# Binding a bacterial phosphohistidine phosphatase with a helical minibinder

A histidine in a pocket lined with arginines is the landmark of this site on a bacterial phosphohistidine phosphatase. The binder is an 82-residue helical protein with an acidic tail.

Target sequence: MTKQLILFRHGKSDWGTEGLPDHDRPLAKRGIKAAQHMGKLVATADQIPDLVRSSTALRARTTAELAMTAGSWPCPLELNPALYDTTPLATLDFLRMTPDSINRLILVGHEPTWSTLASLLMGGGQVQMPTGAMISLELGLDSWATIAPDRGCLHWLLIPRLFAN

Starting binder: GEEELNRIAAEMDAEFDALLAEGKTGIDYALIFIYRQRFLSEYGRNPANREVAKKHLQRLAEKQLALYREQYGDDADDDDDD

A model of the two together, with the target as the first chain:
Amino acid sequence: MTKQLILFRHGKSDWGTEGLPDHDRPLAKRGIKAAQHMGKLVATADQIPDLVRSSTALRARTTAELAMTAGSWPCPLELNPALYDTTPLATLDFLRMTPDSINRLILVGHEPTWSTLASLLMGGGQVQMPTGAMISLELGLDSWATIAPDRGCLHWLLIPRLFAN
Amino acid sequence: GEEELNRIAAEMDAEFDALLAEGKTGIDYALIFIYRQRFLSEYGRNPANREVAKKHLQRLAEKQLALYREQYGDDADDDDDD
């Protein structure tokens, strides 16, 4: 069975509080709304993942939680410190360890890594992912262990603007 | 083939632009957009259609980005938010 990877950039964060560590910066209202809209859309489009893995950064974790709540996703959420300040190649190594029982995986994390990783997997091209955007890739793989550059095709891209009521 | 995919993509563009002109930006509009991307992706699984399908998928991504920039204006710049 082919594997599907969805890269989900966290929603817009709130810069209003000075002195917060980067890891602790919360979502802005715009980011909260975007996460909720994307969560509902994923459910309505029959794209609910088997697993969500998120950076531990507050803005990423909150994005995942809001989307999952708004869409009533029954899958688990796992927090992974390795996805905070990760690189495209480190993220590929992380993905290779994904259990093969997982067919659709969402990773919630950060730029510039998400767009760079998407481009690498698709074999080139420029990808722009505003906050709250998702890009879905079909990987043409039977096992996550074989994930590599040039193995993916764009399945769909969603940017929050299109989903406001 | 390539001619058929280009015709289908043009019909999708016309419908997309008409819905946008009517101000339809809700969940129904977003679902149509997802299913069109999935259709193009499936069509591109055939190597003969791959490059044309990729071109149309990229064009749809650029349309979304343009709409995003229209909605948020100067606030659309998220580059430093991570």
């Amino acid at each position: 069975m082919t594997k599907q990877l969805i890269l989900f950039r966290h929603g817009k964060s709130d810069w209003g509080t000075e002195g917060l560590p980067d890891h602790d910066r919360p979502l802005a209202k715009r980011g909260i709304k975007a996460a909720q809209h994307m969560g509902k859309l994923v459910a309505t489009a029959d794209q609910i993942p088997d697993l969500v893995r998120s950076s531990t950064a507050l803005r990423a974790r909150t994005t995942a939680e809001l989307a999952m709540t708004a869409g009533s996703w029954p899958c688990p959420l796992e927090l992974n410190p390795a996805l905070y300040d990760t690189t495209p190649l480190a993220t590929l190594d992380f993905l290779r360890m994904t259990p093969d029982s997982i067919n659709r995986l969402i990773l919630v994390g950060h730029e510039p890594t998400w767009s760079t990783l998407a481009s690498l997997l698709m074999g080139g091209g420029q990808v722009q992912m505003p906050t709250g955007a998702m890009i879905s890739l079909e990987l043409g793989l039977d096992s996550w262990a074989t994930i590599a550059p040039d193995r993916g095709c764009l399945h769909w891209l969603l940017i929050p603007r299109l989903f406001a009521n | 083939g390539e001619e058929e995919l280009n015709r289908i993509a043009a019909e999708m563009d016309a419908e997309f632009d008409a819905l946008l002109a009517e101000g339809k930006t809700g969940i129904d509009y977003a679902l149509i957009f997802i299913y069109r991307q999935r259709f193009l992706s499936e069509y591109g699984r055939n190597p003969a259609n791959r490059e044309v399908a990729k071109k149309h998928l990229q064009r749809l991504a650029e349309k979304q980005l343009a709409l995003y920039r229209e909605q948020y204006g100067d606030d659309a710049d998220d580059d430093d938010d991570d």

The binder's tail reaches that histidine, His10, while its second and third helices lie against target residues Leu154 to Phe163, a strand and the loop that follows. Nothing here has been assayed: all structures and effects on binding are computed. Each step mutates the parent sequence, meaning the best design up to that point.

## 1. I27G and A30L

In binder helix 2, Ile27 rests against target Lys40, Leu41 and Thr44, and Ala30 against Leu41 and Phe163. Mutating both leaves computed binding about level, and the parent sequence stays. Gly27 only grazes Leu41, while Leu30 keeps that contact. Elsewhere, binder Arg50 reaches target Met122 and Asp150, possibly offsetting the lost packing.

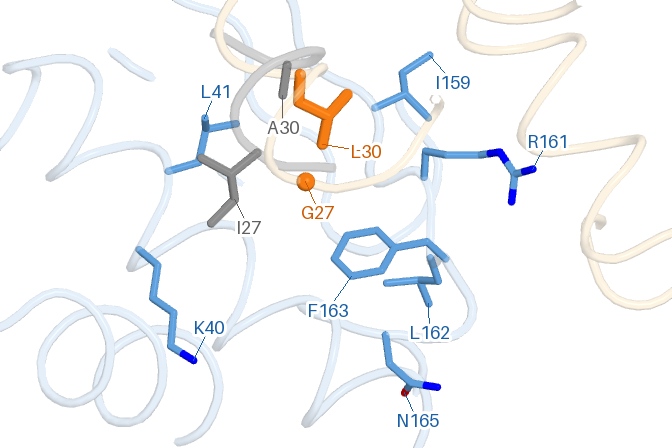
A30L and I27G, with old side chains gray, new ones orange, and target residues including Lys40, Leu41 and Phe163 blue. Throughout, dashed lines are the polar contacts of just the one model drawn; the description keeps to bonds found in a majority of the models.

## 2. Q64W and Y72D

Gln64, in binder helix 3, hydrogen-bonds to the target backbone at Leu157 and Ile159, and Tyr72 leans on target Arg30. Computed binding goes down, so the pair is dropped. Asp72 forms a salt bridge with target Arg161, but Trp64 merely touches Leu162. The lost backbone bonds are a plausible cause, although neither mutation is tested alone.

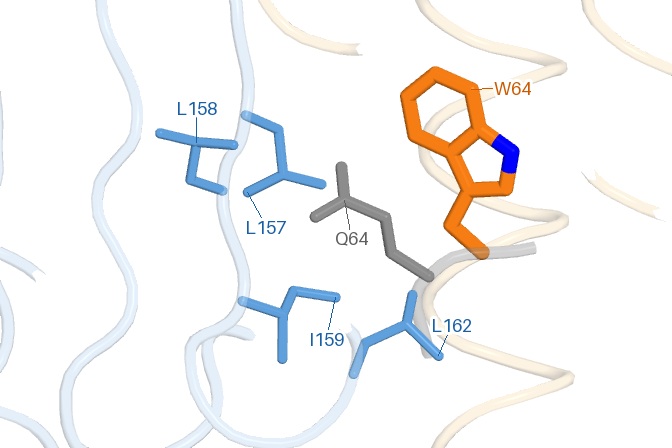
Q64W beside target Leu157, Leu158, Ile159 and Leu162.

## 3. L40Y and A61Q

Binder Leu40, in helix 2, has no stable target contact, and Ala61, in helix 3, just brushes target Leu157. The pair is predicted to be advantageous and enters the parent sequence. Tyr40 remains without a partner, whereas Gln61 lies against Leu157 and hydrogen-bonds to the backbone of target Gln126 and Gln128. An amide long enough to reach this loop probably explains the gain, though Tyr40 may contribute indirectly.

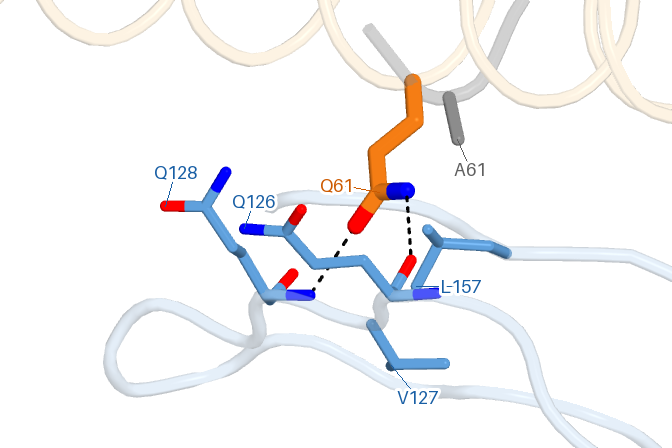
A61Q with target Gln126, Val127, Gln128 and Leu157.

## 4. R7K and E22K

Arg7 and Glu22 belong to binder helix 1 and make no lasting contact with the target. Computed binding is essentially unchanged, and neither mutation is kept. The lysines also stay clear of the target, which may be why even a charge reversal matters so little.

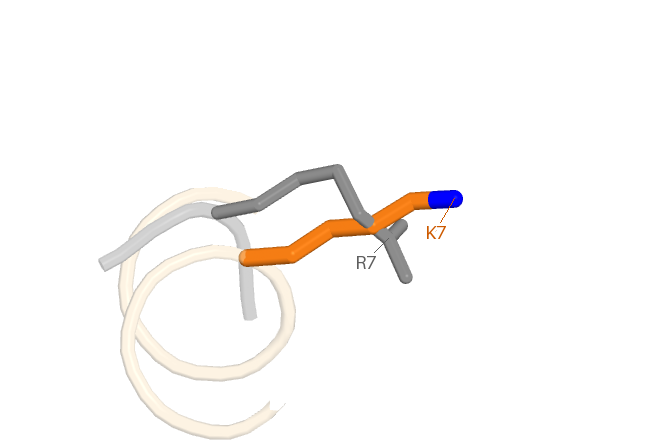
R7K, with no target residue near enough to be drawn.

## 5. A30L and R50A

Binder Ala30 now sits against target Leu41, Leu158 and Phe163, while Arg50, in helix 3, has no regular partner. These mutations are predicted to be damaging and are discarded. Leu30 touches the leucines but not Phe163, and binder Gln61 loses its bond to target Gln126. Since Arg50 engages the target alongside A30L in step 1, its removal may take away a compensation.

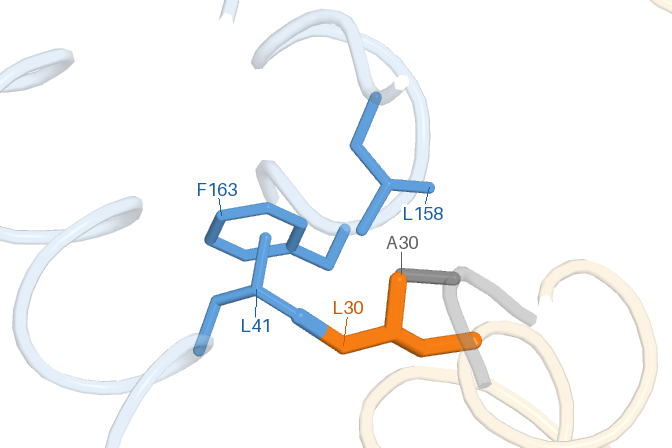
A30L among target Leu41, Leu158 and Phe163.

## 6. A30I and L57S

Binder Ala30, in the same hydrophobic patch, changes together with Leu57, which covers target Leu154 from helix 3. Computed binding goes down sharply, and the parent sequence stands. Ile30 retains only Leu158, Ser57 hardly reaches Leu154, and binder Gln37 loses its hold on target Leu157. A β-branched residue may fit poorly at position 30, or serine may be too small and polar at 57.

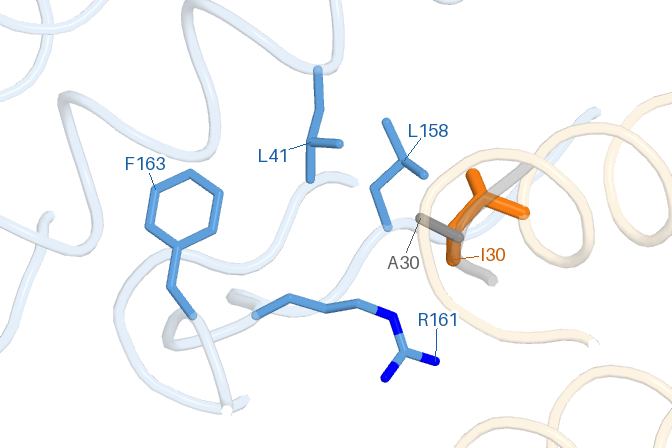
A30I near target Leu41, Leu158, Arg161 and Phe163.

## 7. R45Y and D80F

Arg45 in binder helix 2 forms a salt bridge with target Glu138, and Asp80 in the tail skims target Trp15. The combination is predicted to be damaging and is set aside. Tyr45 hydrogen-bonds to Glu138, and Phe80 settles against target Gln128, Met129 and Pro130. The added packing apparently fails to repay the loss of the ion pair, of tail charge, or of both.

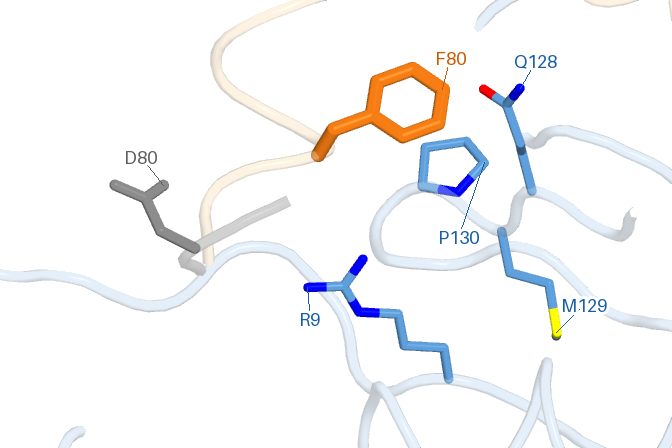
D80F by target Gln128, Met129 and Pro130, with the old binder overlaid on the new pose.

## 8. Y72E and D82L

Binder Tyr72 lies against target Arg30 and Arg161. The terminal Asp82 pairs with target Arg9 and hydrogen-bonds to His10. Replacing both is predicted to be tolerated, without a gain, so the parent sequence is retained. Glu72 makes a salt bridge with Arg30, and Leu82 bonds through its backbone to target His10, Arg59 and His110. The chain's terminal carboxylate may stand in for the missing acid.

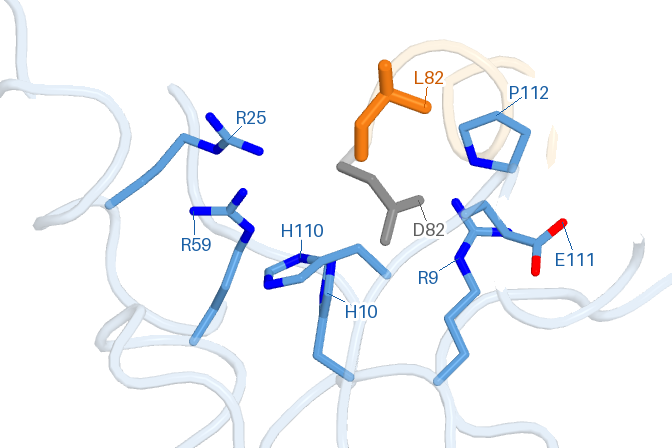
D82L amid target Arg9, His10, Arg59 and His110.

## 9. Q64M and D82R

This step replaces binder Gln64, bonded to the backbone of target Leu157 and Ile159, and Asp82, paired with target Arg9. Computed binding goes down, and neither mutation is carried forward. Met64 offers packing without hydrogen bonds, and neighbouring Gln61 loses its bonds too. Arg82 makes the same backbone bonds as Leu82 but brings positive charge to an arginine-rich pocket. Either change could be responsible.

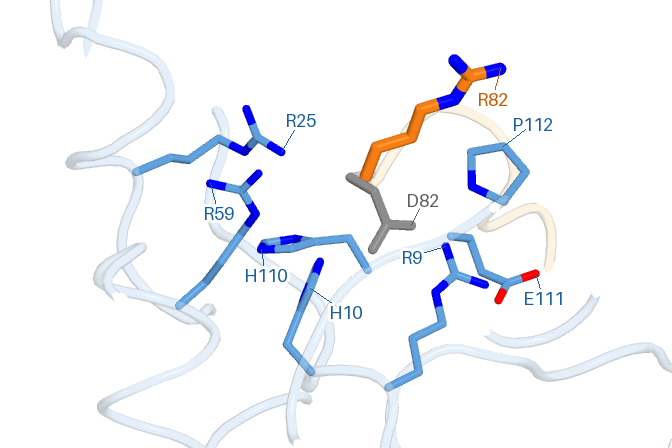
D82R with target Arg9, His10, Arg59, His110 and Pro112.

## 10. G23A and Y72F

Gly23, in a binder loop, has no persistent target contact, while Tyr72 touches target Arg30 and Arg161. Computed binding goes up, and this variant becomes the parent sequence. Ala23 lightly touches target Phe163, Phe72 lies against Arg30 and Leu162, and binder Leu67 gains packing and a backbone hydrogen bond with target Arg161. Removing the hydroxyl may seat the ring better, and alanine may stiffen the loop; their shares cannot be separated.

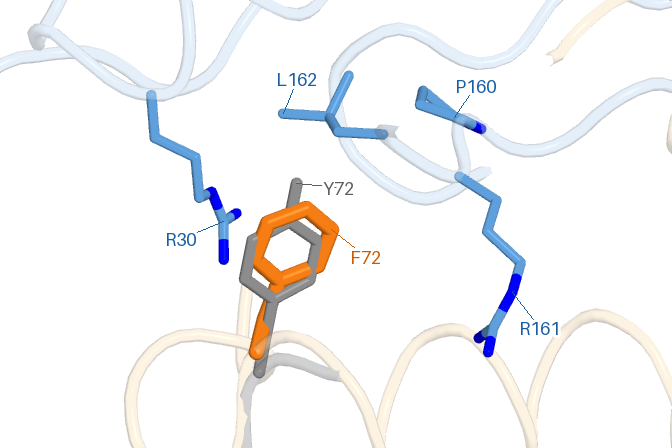
Y72F beside target Arg30, Pro160, Arg161 and Leu162.

## 11. Q37L and D82N

From binder helix 2, Gln37 contacts target Trp156 and Leu157 and hydrogen-bonds to the latter's backbone. Asp82 still pairs with target Arg9. The mutations are predicted to be severely damaging and are not kept. Leu37 preserves the packing without the hydrogen bond, and Asn82 makes backbone bonds but no salt bridge. Because step 8 tolerates losing Asp82, suspicion falls on Q37L.

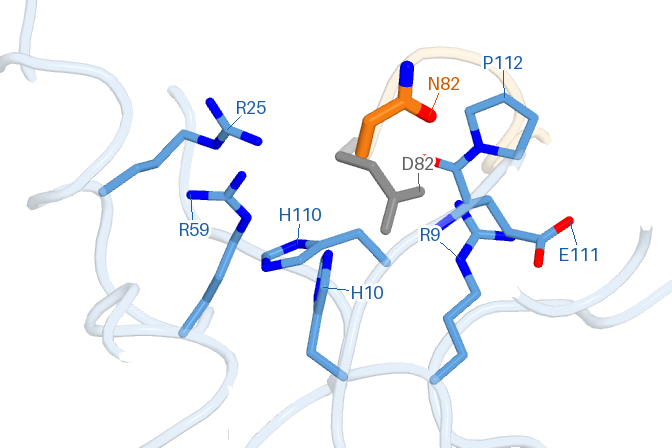
D82N among target Arg9, His10, Arg59 and His110.

## 12. Q37V and L67E

Binder Gln37, bonded to the target strand at Leu157, now changes with Leu67, the helix 3 partner of target Arg161. Computed binding goes down steeply, leaving the parent sequence in place. Val37 touches only target Trp156, and Glu67 finds no stable partner despite the nearby arginine. Like leucine, valine has no amide to offer the strand, though the lost Arg161 contact may matter as well.

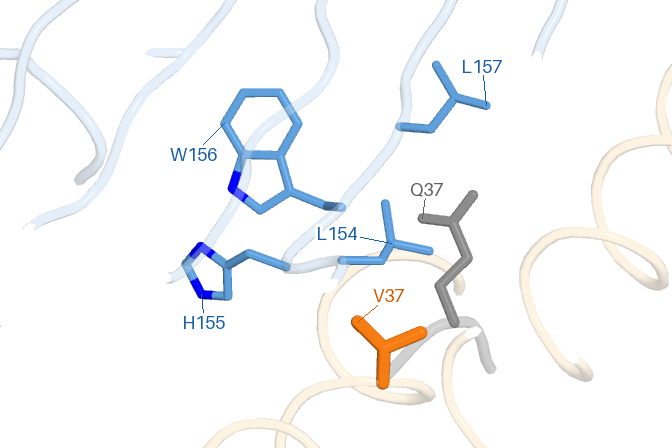
Q37V along target Leu154, His155, Trp156 and Leu157.

## 13. A30L and D82N

Binder Ala30 contacts target Leu41 and Leu158, and Asp82 engages Arg9 and His10. Computed binding holds roughly steady, and the parent sequence is unchanged. Leu30 meets target Ala45 and Leu158, while Asn82 repeats its backbone bonds to His10, Arg59 and His110. Tolerance of D82N here strengthens the inference that Q37L drives the loss in step 11.

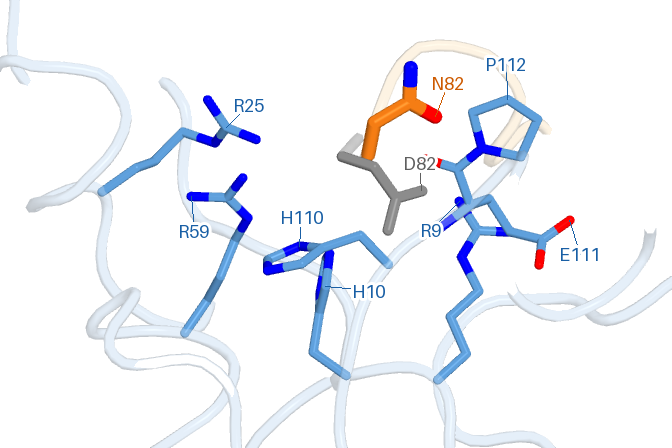
D82N facing target His10, Arg59, His110 and Glu111.

## 14. L67E and F72L

In binder helix 3, Leu67 holds target Arg161, and Phe72 rests on Arg30 and Leu162. This pair is predicted to be highly damaging and is dropped. No reliable bound arrangement emerges, so new contacts cannot explain the result. L67E also accompanies the large loss in step 12, suggesting that an acid suits this position poorly, but it is never tested alone.

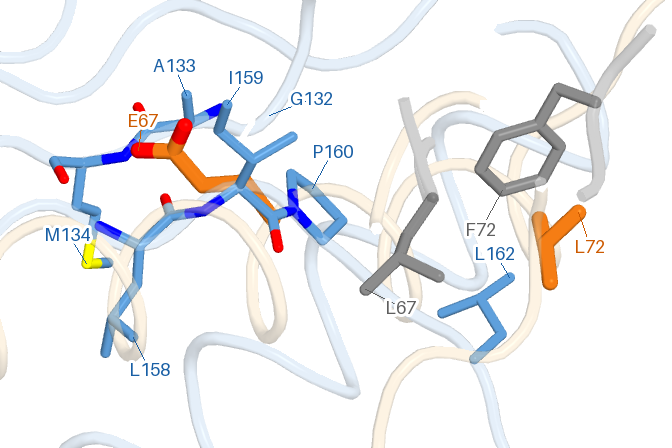
F72L and L67E near target Ile159, Pro160 and Leu162, with the variant overlaid on the earlier design's pose.

## 15. I34K and Q61N

Ile34 in binder helix 2 nestles against target Trp156 and Leu158, and Gln61 bonds to the backbone of target Gln126 and Gln128. Computed binding goes down by a wide margin, and the parent sequence remains. The complex is too uncertain for contacts to be assigned. On chemical grounds, lysine may bury a charge in a hydrophobic patch, and asparagine may fall short of the loop.

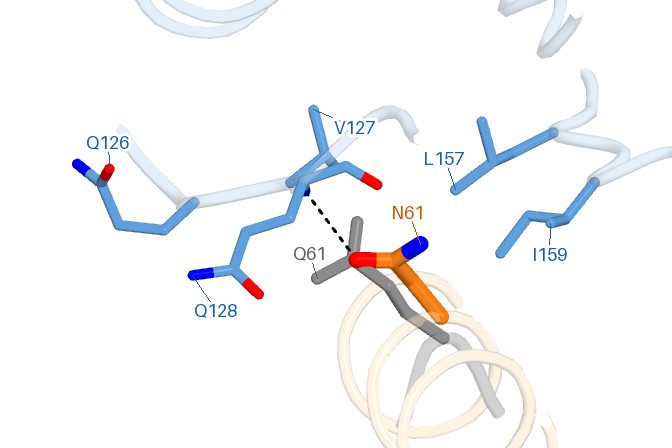
Q61N with target Gln126, Gln128, Leu157 and Ile159.

## 16. Q64W and Q71M

Both glutamines in question bond from binder helix 3 to the target backbone, Gln64 at Leu157 and Ile159, and Gln71 at Leu162. Replacing them is predicted to be strongly damaging, and the variant is discarded. The binder shifts, with Trp64 against Leu157 and Leu162 and Met71 lacking a lasting contact. As in steps 2 and 9, losing the amide at position 64 is a likely contributor.

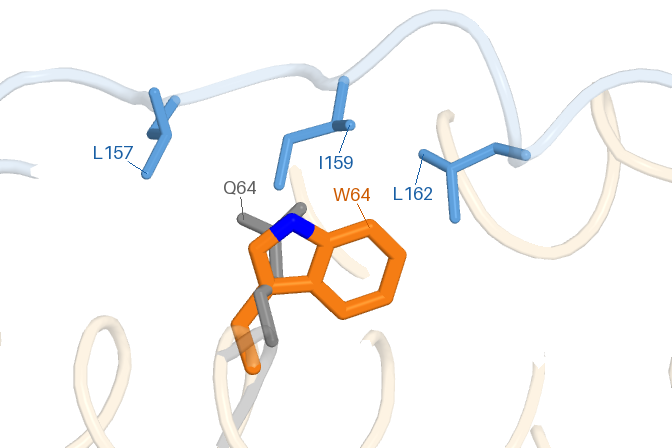
Q64W by target Leu157, Ile159 and Leu162, with the old binder overlaid on the new pose.

## What this target wants from a binder

The best design is that of step 10, carrying G23A, L40Y, A61Q and Y72F. Its computed binding is far better than that of the starting binder, and its interface is modelled with confidence.

Final binder: GEEELNRIAAEMDAEFDALLAEAKTGIDYALIFIYRQRFYSEYGRNPANREVAKKHLQRLQEKQLALYREQFGDDADDDDDD

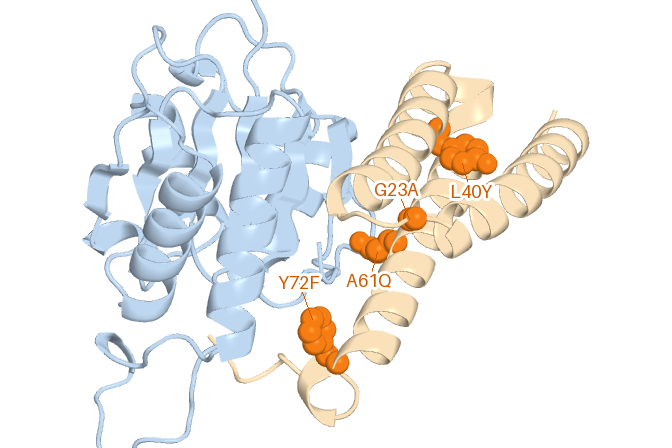
The final complex, with the target pale blue, the binder pale orange, and side chains that differ from the start as orange spheres.

The predictions favor glutamines at binder positions 37, 61 and 64, where their amides reach the target backbone at Gln126, Gln128, Leu157 and Ile159. Every variant that replaces one of them has lower computed binding, although mutations always come in pairs.

Around these bonds, the favored design uses nonpolar side chains: Ile34 on target Trp156 and Leu158, Leu57 on Leu154, Leu67 on Arg161, and Phe72 on Arg30 and Leu162. Alanine suffices at position 30, and larger residues show no predicted benefit. Charge pairing completes the interface, with binder Arg45 meeting target Glu138 and the acidic tail meeting Arg9, Lys12 and Arg30. The last residue can be neutral, probably because its backbone serves the His10 pocket.

The predictions argue most strongly against trading the backbone-binding glutamines for hydrophobic or shorter residues, and against glutamate at 67. On thinner evidence, they also disfavor isoleucine at 30, lysine at 34, serine at 57 and arginine at 82.